Side-chain edits to a minibinder against an isochorismatase-like protein

The starting design is a three-helix minibinder of 66 residues, resting across helices and loops of an isochorismatase-like domain-containing protein from Burkholderiales. All structures and outcomes here are model predictions, untested by experiment.

Target sequence: MSSAPTLEPARCALLVMHYQTDIINLFPSAAPTLLANTRTLCDAARRQGIKIYFAQIRFSPGYPEVSPFNKNGQGIKQLGLFIDDQISPELGRQSDEPIITAHRASVFFGTDLELRLSAQGIDTLLMVGIASTGVMLSSIAHASDADYRLFTVKDCCYDPDAIVHEHLFATAFASRTTVLSLADALALLA

Starting design: DERELSEDDEEAIRLFVNFFNAMGFPMSPPAAQRFLNKTSPEERREMFRAVREILAAARRRRRRRR

The two are predicted to dock like this:
């Protein structure tokens, strides 16, 4: 590795977004590699003392968080999705690694994540998630506008629309984040 | 072997698109078709079983609440 950026672990957090059982089970071909890669990244972050936040999308019974004007939210409500889903245990989440519950695609909108990050002096984020067109897109846009230093780990992100996934990482995500392979991320965290 | 989707596969595409868009995967019918065409029959069965299980659990919860 020739020239990777340097992190200060005390000011970094890893966001692991929407690695939920109901989502993972939809992609049996991709899931084993995604889970293995992301568990490896989580373990490397843990060894460096980097704080890890797990994001989930979940709703209360009766969907009081859903707006009649939100097309995606209405679909979730109509189909009864995301009431009881759980973060995959295969990531080895520890009891001191918080779960952020969101009701929109972004991990930030309507959550206390920014308060938690500010309280811990975090200015740098490593972001991974499913899907690239969903939680990644919305959360990167917010985090970029909020002046965080941003890294994404492409090998820990997935989208069933492979064409858009590749375009996002090559263009919009590359313009706002440092895009890393898993190998580059592990070298950064060594 | 990859093949063009039949009429029954078109119905599967519509179910896939509806469910996946609700799950937060913005996907057009052509993108869904490309994804499903690259998925083996065994993987498709496993994936659609997972979809059906999620929806069945949701319907049981709704019946209890009524």
């Amino acid at each position: 590795m020739s020239s990777a950026p340097t992190l200060e672990p005390a000011r970094c957090a890893l966001l692991v977004m929407h690695y939920q059982t109901d989502i993972i089970n939809l992609f049996p071909s991709a899931a084993p590699t995604l889970l293995a890669n992301t568990r490896t990244l989580c373990d490397a972050a843990r060894r460096q003392g980097i704080k890890i936040y797990f994001a989930q999308i979940r709703f209360s019974p009766g969907y009081p968080e859903v707006s009649p004007f939100n097309k995606n939210g209405q679909g979730i409500k109509q189909l009864g999705l995301f009431i009881d889903d759980q973060i995959s245990p295969e990531l080895g989440r520890q009891s001191d690694e918080p779960i952020i519950t969101a009701h929109r695609a972004s991990v930030f909108f309507g959550t206390d994540l920014e308060l938690r990050l500010s309280a811990q002096g975090i200015d740098t984020l490593l972001m991974v998630g499913i899907a690239s067109t969903g939680v990644m897109l919305s959360s990167i846009a917010h985090a970029s506008d909020a002046d965080y230093r941003l890294f994404t780990v492409k090998d820990c992100c997935y989208d069933p629309d492979a064409i858009v996934h590749e375009h996002l990482f090559a263009t919009a995500f590359a313009s706002r984040t440092t895009v890393l392979s898993l190998a580059d991320a592990l070298a950064l965290l060594a | 072997d990859e093949r063009e989707l039949s009429e029954d596969d078109e119905e599967a595409i519509r179910l896939f698109v509806n469910f996946f868009n609700a799950m937060g995967f913005p996907m057009s019918p052509p993108a869904a078709q490309r994804f499903l065409n690259k998925t083996s029959p065994e993987e498709r069965r496993e994936m659609f079983r997972a979809v059906r299980e999620i929806l069945a659990a949701a319907r049981r919860r709704r019946r209890r609440r009524r």

The centre of the interface is hydrophobic. Binder F19, F20 and M23 in helix 1, F25 in the following loop and F35 in helix 2 cover a surface that includes target I23, L26, F27, L81 and P160. The backbone of binder N21 and A22 hydrogen-bonds to target N72. Helix 3 runs from target S29 to P61, and binder R34 and R61 form salt bridges with target D161 and D84, respectively. Each new design is made from, and compared with, the best so far, the incumbent.

R64G, near the end of helix 3, is predicted to be neutral. Neither arginine nor glycine keeps a lasting contact with the target, and neighbouring R65 lets go of target P61 at no evident cost. The edit is not kept.

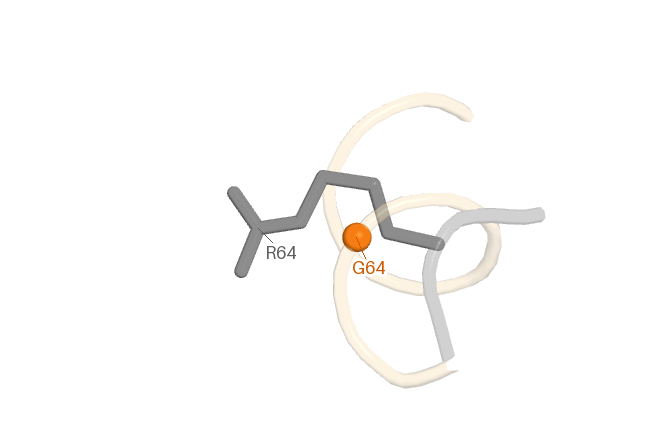
R64G, with the old side chain gray and the new one orange; target residues, blue in other close-ups, are too distant to be drawn. Only one of the repeated predictions is pictured each time, with dashes for its possible hydrogen bonds; the description keeps to bonds found in a majority of the models.

With F19L in helix 1, the design comes out behind in the prediction. Leucine meets target L26 and L81, as the ring does, but binder N21 loses its hydrogen bond to target N72, and binder F25 leaves target F27 and I130. The smaller side chain may let the binder settle differently, and new packing by its F20, M47 and I54 apparently does not compensate.

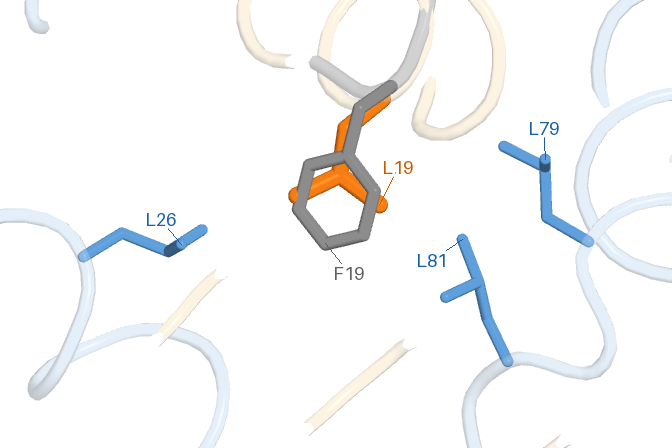
F19L with target L26, L79 and L81.

A58N, in helix 3, underperforms in silico. Alanine lies against target G80; asparagine keeps that contact and adds hydrogen bonds to the backbone of target L79 and G80. The contacts do not explain the result, though stripping water from an amide can cost more than its new bonds repay.

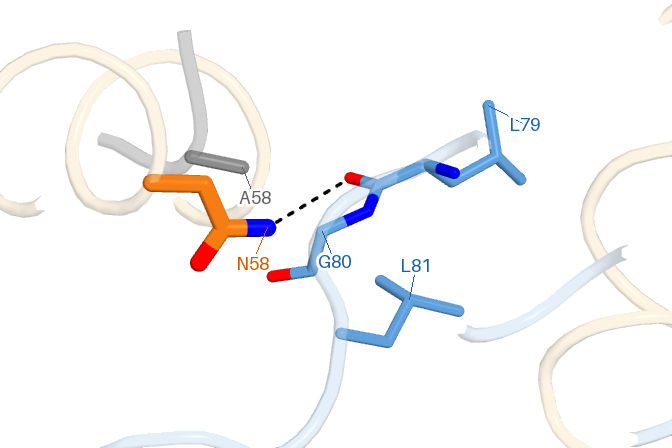
A58N beside target L79, G80 and L81.

Combining M27D in the loop with I54V and A58D in helix 3 is predicted to be strongly deleterious. In the incumbent these positions touch target P160, D22 and G80, respectively, but the edited binder cannot be placed reliably. Carboxylates at close-packed sites on a surface with several aspartates are a plausible problem, although no single edit can be blamed.

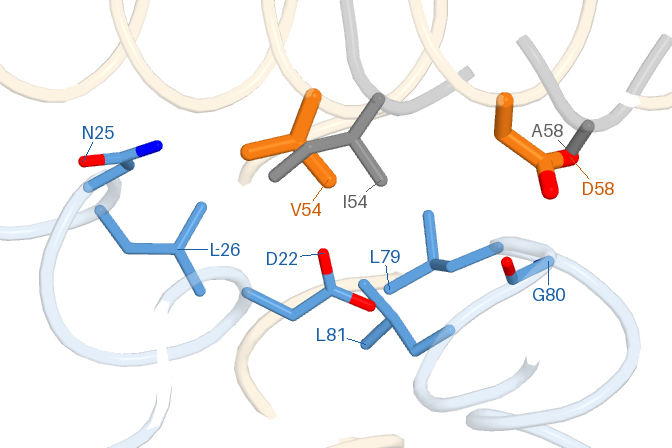
I54V and A58D with target D22, N25, L26, L79, G80 and L81.

F35W enlarges a ring in helix 2 and leaves the design less likely to bind, by the model. Phenylalanine sits against target F27 and P160, whereas tryptophan only grazes target Y158 and P160. Binder E43 also loses its hydrogen bond to target S29. The indole seems to be the wrong shape for this space.

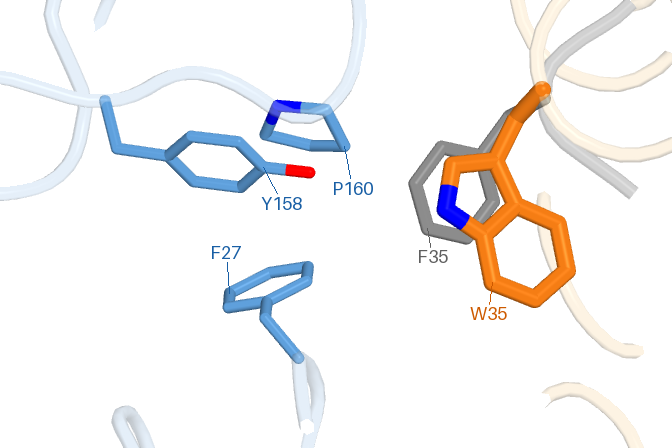
F35W near target F27, Y158 and P160.

A design carrying R34Y in helix 2 with M47D and R61Y in helix 3 falls far behind in the prediction. It has no dependable binding geometry to inspect. The edits remove the arginines that pair with target D161 and D84 and put a charge where methionine meets target L26. Any of these changes could contribute.

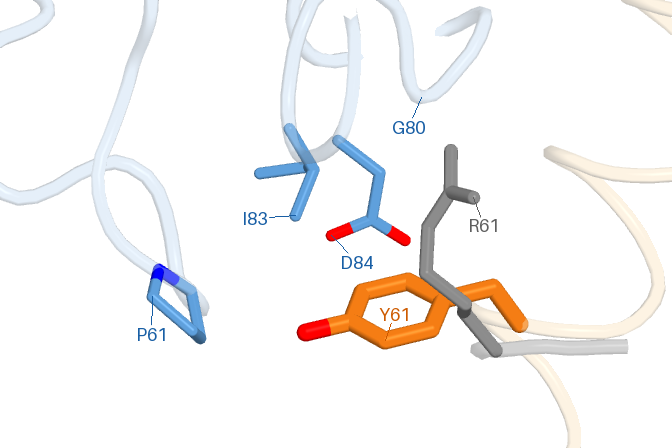
R61Y, laid onto the earlier design's pose, with target P61, G80, I83 and D84.

G24K, in the loop just after helix 1, is predicted to be very harmful. Glycine brushes target N72 and G134, while lysine rests on N72, and nothing is lost elsewhere, so the contacts offer little explanation. Glycines at helix ends often adopt backbone angles that other residues find costly, and this turn may depend on that.

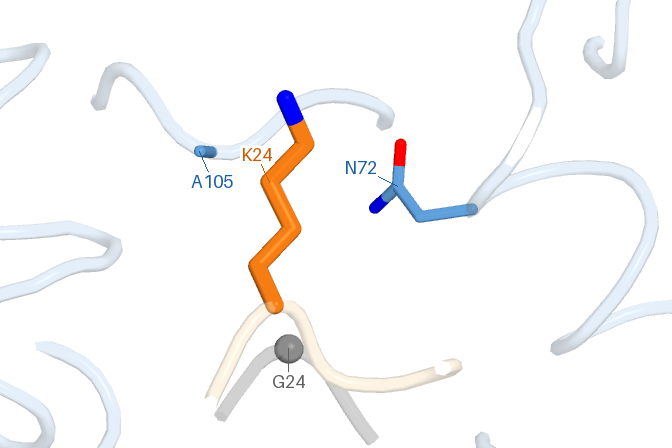
G24K with target N72 and A105.

Together, F35E in helix 2 and A50G and L55R in helix 3 underperform by a wide margin in silico. The model cannot seat this binder with any certainty. In the incumbent, F35 covers target F27 and P160, A50 touches target N25 and L55 meets target L79. Charges probably suit the nonpolar sites poorly and glycine may loosen the helix, but the effects cannot be separated.

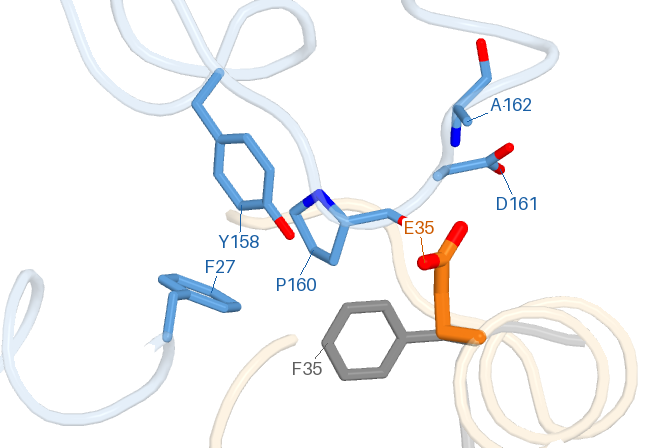
F35E, superposed on the earlier design's pose, with target F27, Y158, P160, D161 and A162.

The loop edit F25V is predicted to be harmless. Phenylalanine spans target I23, F27, I130, A131 and P160, while valine reaches only A131 and P160, and the backbone hydrogen bonds to target N72 disappear too. Binder F16 and F20 pick up target P160, which may offset the losses. With no advantage, the edit is left out.

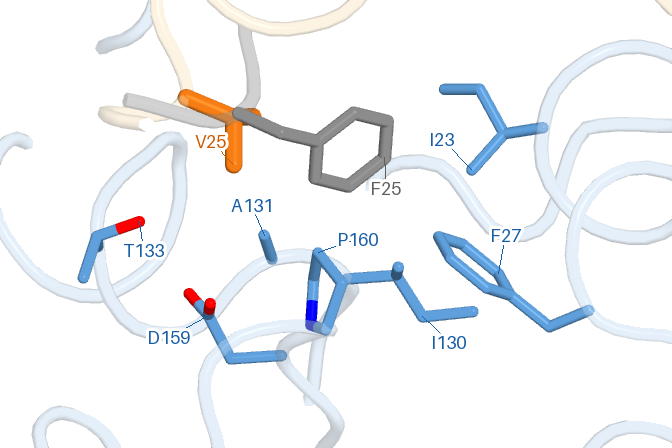
F25V among target I23, F27, I130, A131, T133, D159 and P160.

A22M, A31H and M47V, one in each helix, make the design far less likely to bind, by the model. No trustworthy placement emerges. In the incumbent, A22 is tucked against target G75 with its backbone bonded to target N72, A31 skims target D161, and M47 lies on target L26. Larger residues at the alanine sites may hold the binder off the surface, though the shorter valine could matter as well.

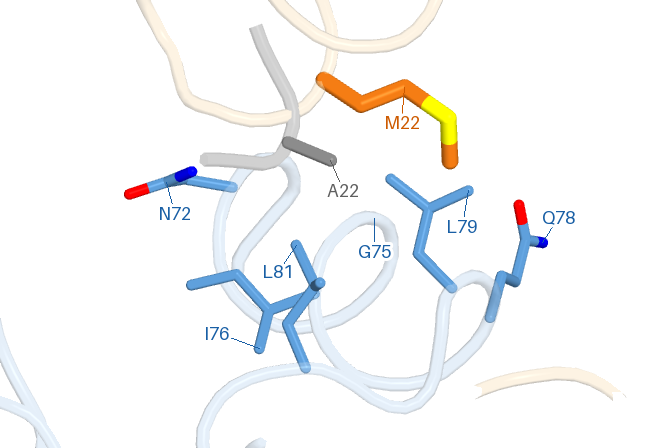
A22M with target N72, G75, I76, Q78, L79 and L81.

I54R, in helix 3, comes out far behind in the prediction. Isoleucine simply rests against target D22, whereas arginine forms a salt bridge with it and reaches target L81. Meanwhile binder N21, F25 and E46 lose their contacts with target N72, I130 and P28, respectively. The salt bridge probably cannot pay for fitting a long, charged side chain beside the hydrophobic centre.

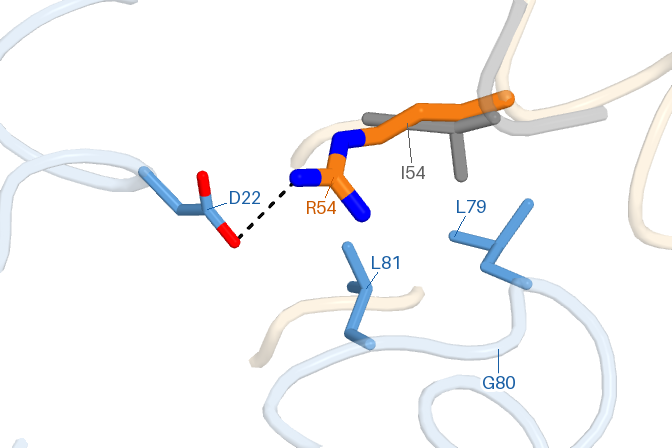
I54R, with the old binder laid onto the new pose, and target D22, L79, G80 and L81.

N18Y, in helix 1, performs about level with the incumbent in silico. Asparagine hardly reaches target L79, while tyrosine leans on it and hydrogen-bonds to target Q78. These additions at the rim seem to be worth little, and the starting design remains the incumbent.

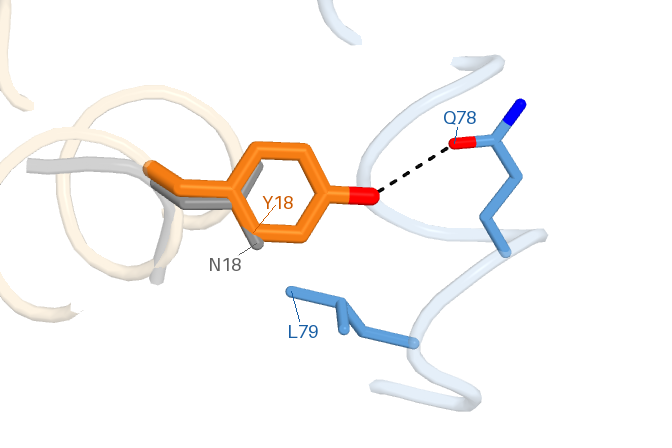
N18Y beside target Q78 and L79.

A design joining F19L in helix 1 with P26A in the loop and V51A in helix 3 comes out ahead in the prediction. Binder L19 retains target L26 and L81, and A51, like the valine, only grazes target L26. Binder A26 keeps proline's contact with target T133 and adds a backbone hydrogen bond, plausibly because alanine has the amide hydrogen that proline lacks. Elsewhere, binder A31 closes on target D161, M47 shifts from target L26 to P28, and N21 loses its bond to target N72. Since F19L alone underperforms, the gain presumably involves one or both of its companions. All three edits pass into the new incumbent.

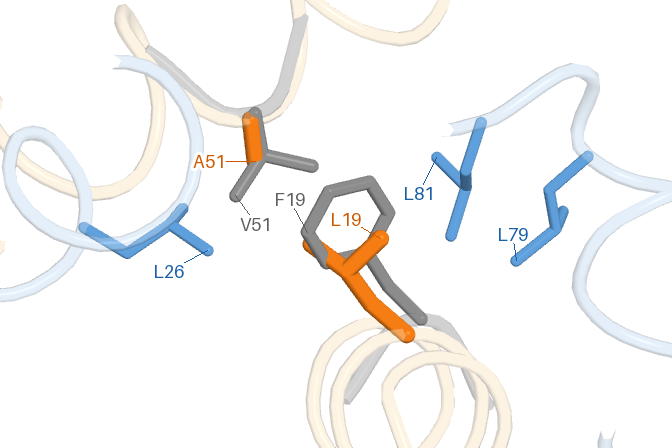
F19L and V51A with target L26, L79 and L81.

On this background, A58G in helix 3 is predicted to be neutral. Alanine's contact with target G80 fades to a light touch on L79 and G80, and binder M23 slips off target L81. Taken with A58N, this suggests that the site tolerates losing a methyl better than gaining a polar group. Alanine stays.

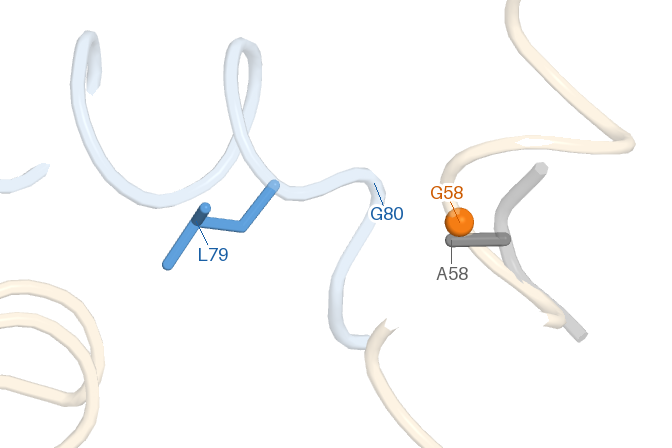
A58G next to target L79 and G80.

F20L, in helix 1, outperforms the incumbent in silico. Phenylalanine touches target L26, F27 and P160, and leucine keeps only F27. However, binder F16 now reaches target L26, A22 reaches target L79, and R65 regains target P61. Binder M23 leaves target L81, and binder A26 parts from target T133, so that hydrogen bond appears dispensable here. The smaller side chain may let helix 1 sit more comfortably, though the contacts alone do not settle it. The edit is kept.

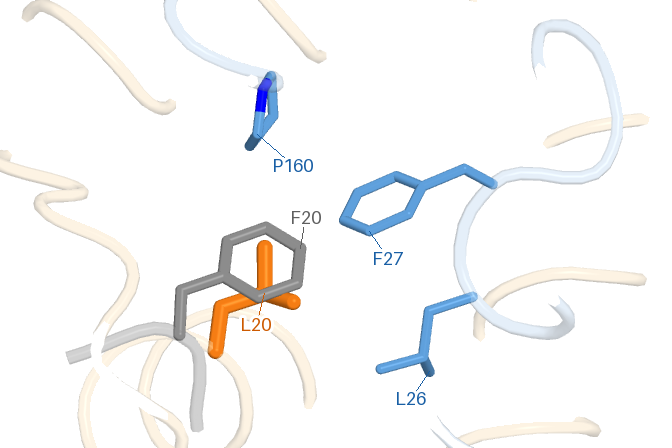
F20L with target L26, F27 and P160.

The best design overall carries F19L, F20L, P26A and V51A. It comes out far ahead of the start in the prediction, and its interface is modelled with confidence.

Final design: DERELSEDDEEAIRLFVNLLNAMGFAMSPPAAQRFLNKTSPEERREMFRAAREILAAARRRRRRRR

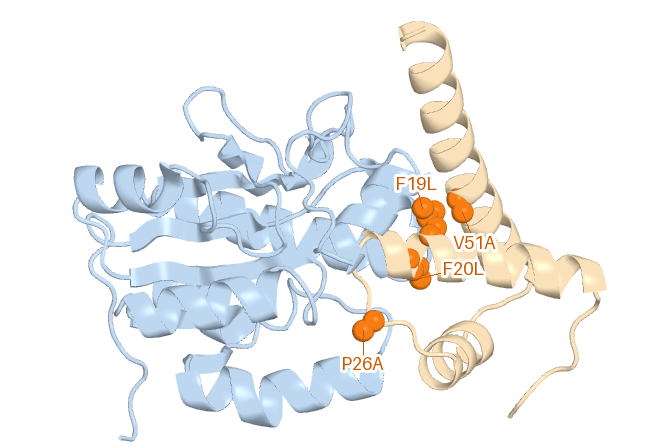
The whole final complex, with the target pale blue, the binder pale orange and the side chains at F19L, F20L, P26A and V51A as orange spheres.

Against this target, the predictions favor well-fitted hydrophobic side chains over the surface around target L26, F27, L81 and P160, supplied by binder F16, L19, L20, M23, F25 and F35. Fit seems to matter more than bulk. Leucine is preferred to phenylalanine at binder position 20, phenylalanine to tryptophan at 35, and valine is tolerated at 25. Leucine at 19 is supported only in the company of P26A and V51A.

Around that centre, the favored binder keeps small residues where it runs close to the target: glycine at 24, alanine or glycine at 58, and alanine at 22, whose backbone bonds to target N72. It also keeps nonpolar M47, I54 and L55, along with R34 and R61 facing target D161 and D84, although binder positions 22, 34, 47, 55 and 61 are probed only in combined edits. The predictions argue against lysine in the glycine turn, asparagine at 58, arginine at 54 and, more tentatively, charges at the other packing sites. An added hydrogen bond or salt bridge is not in itself a reason to expect tighter binding.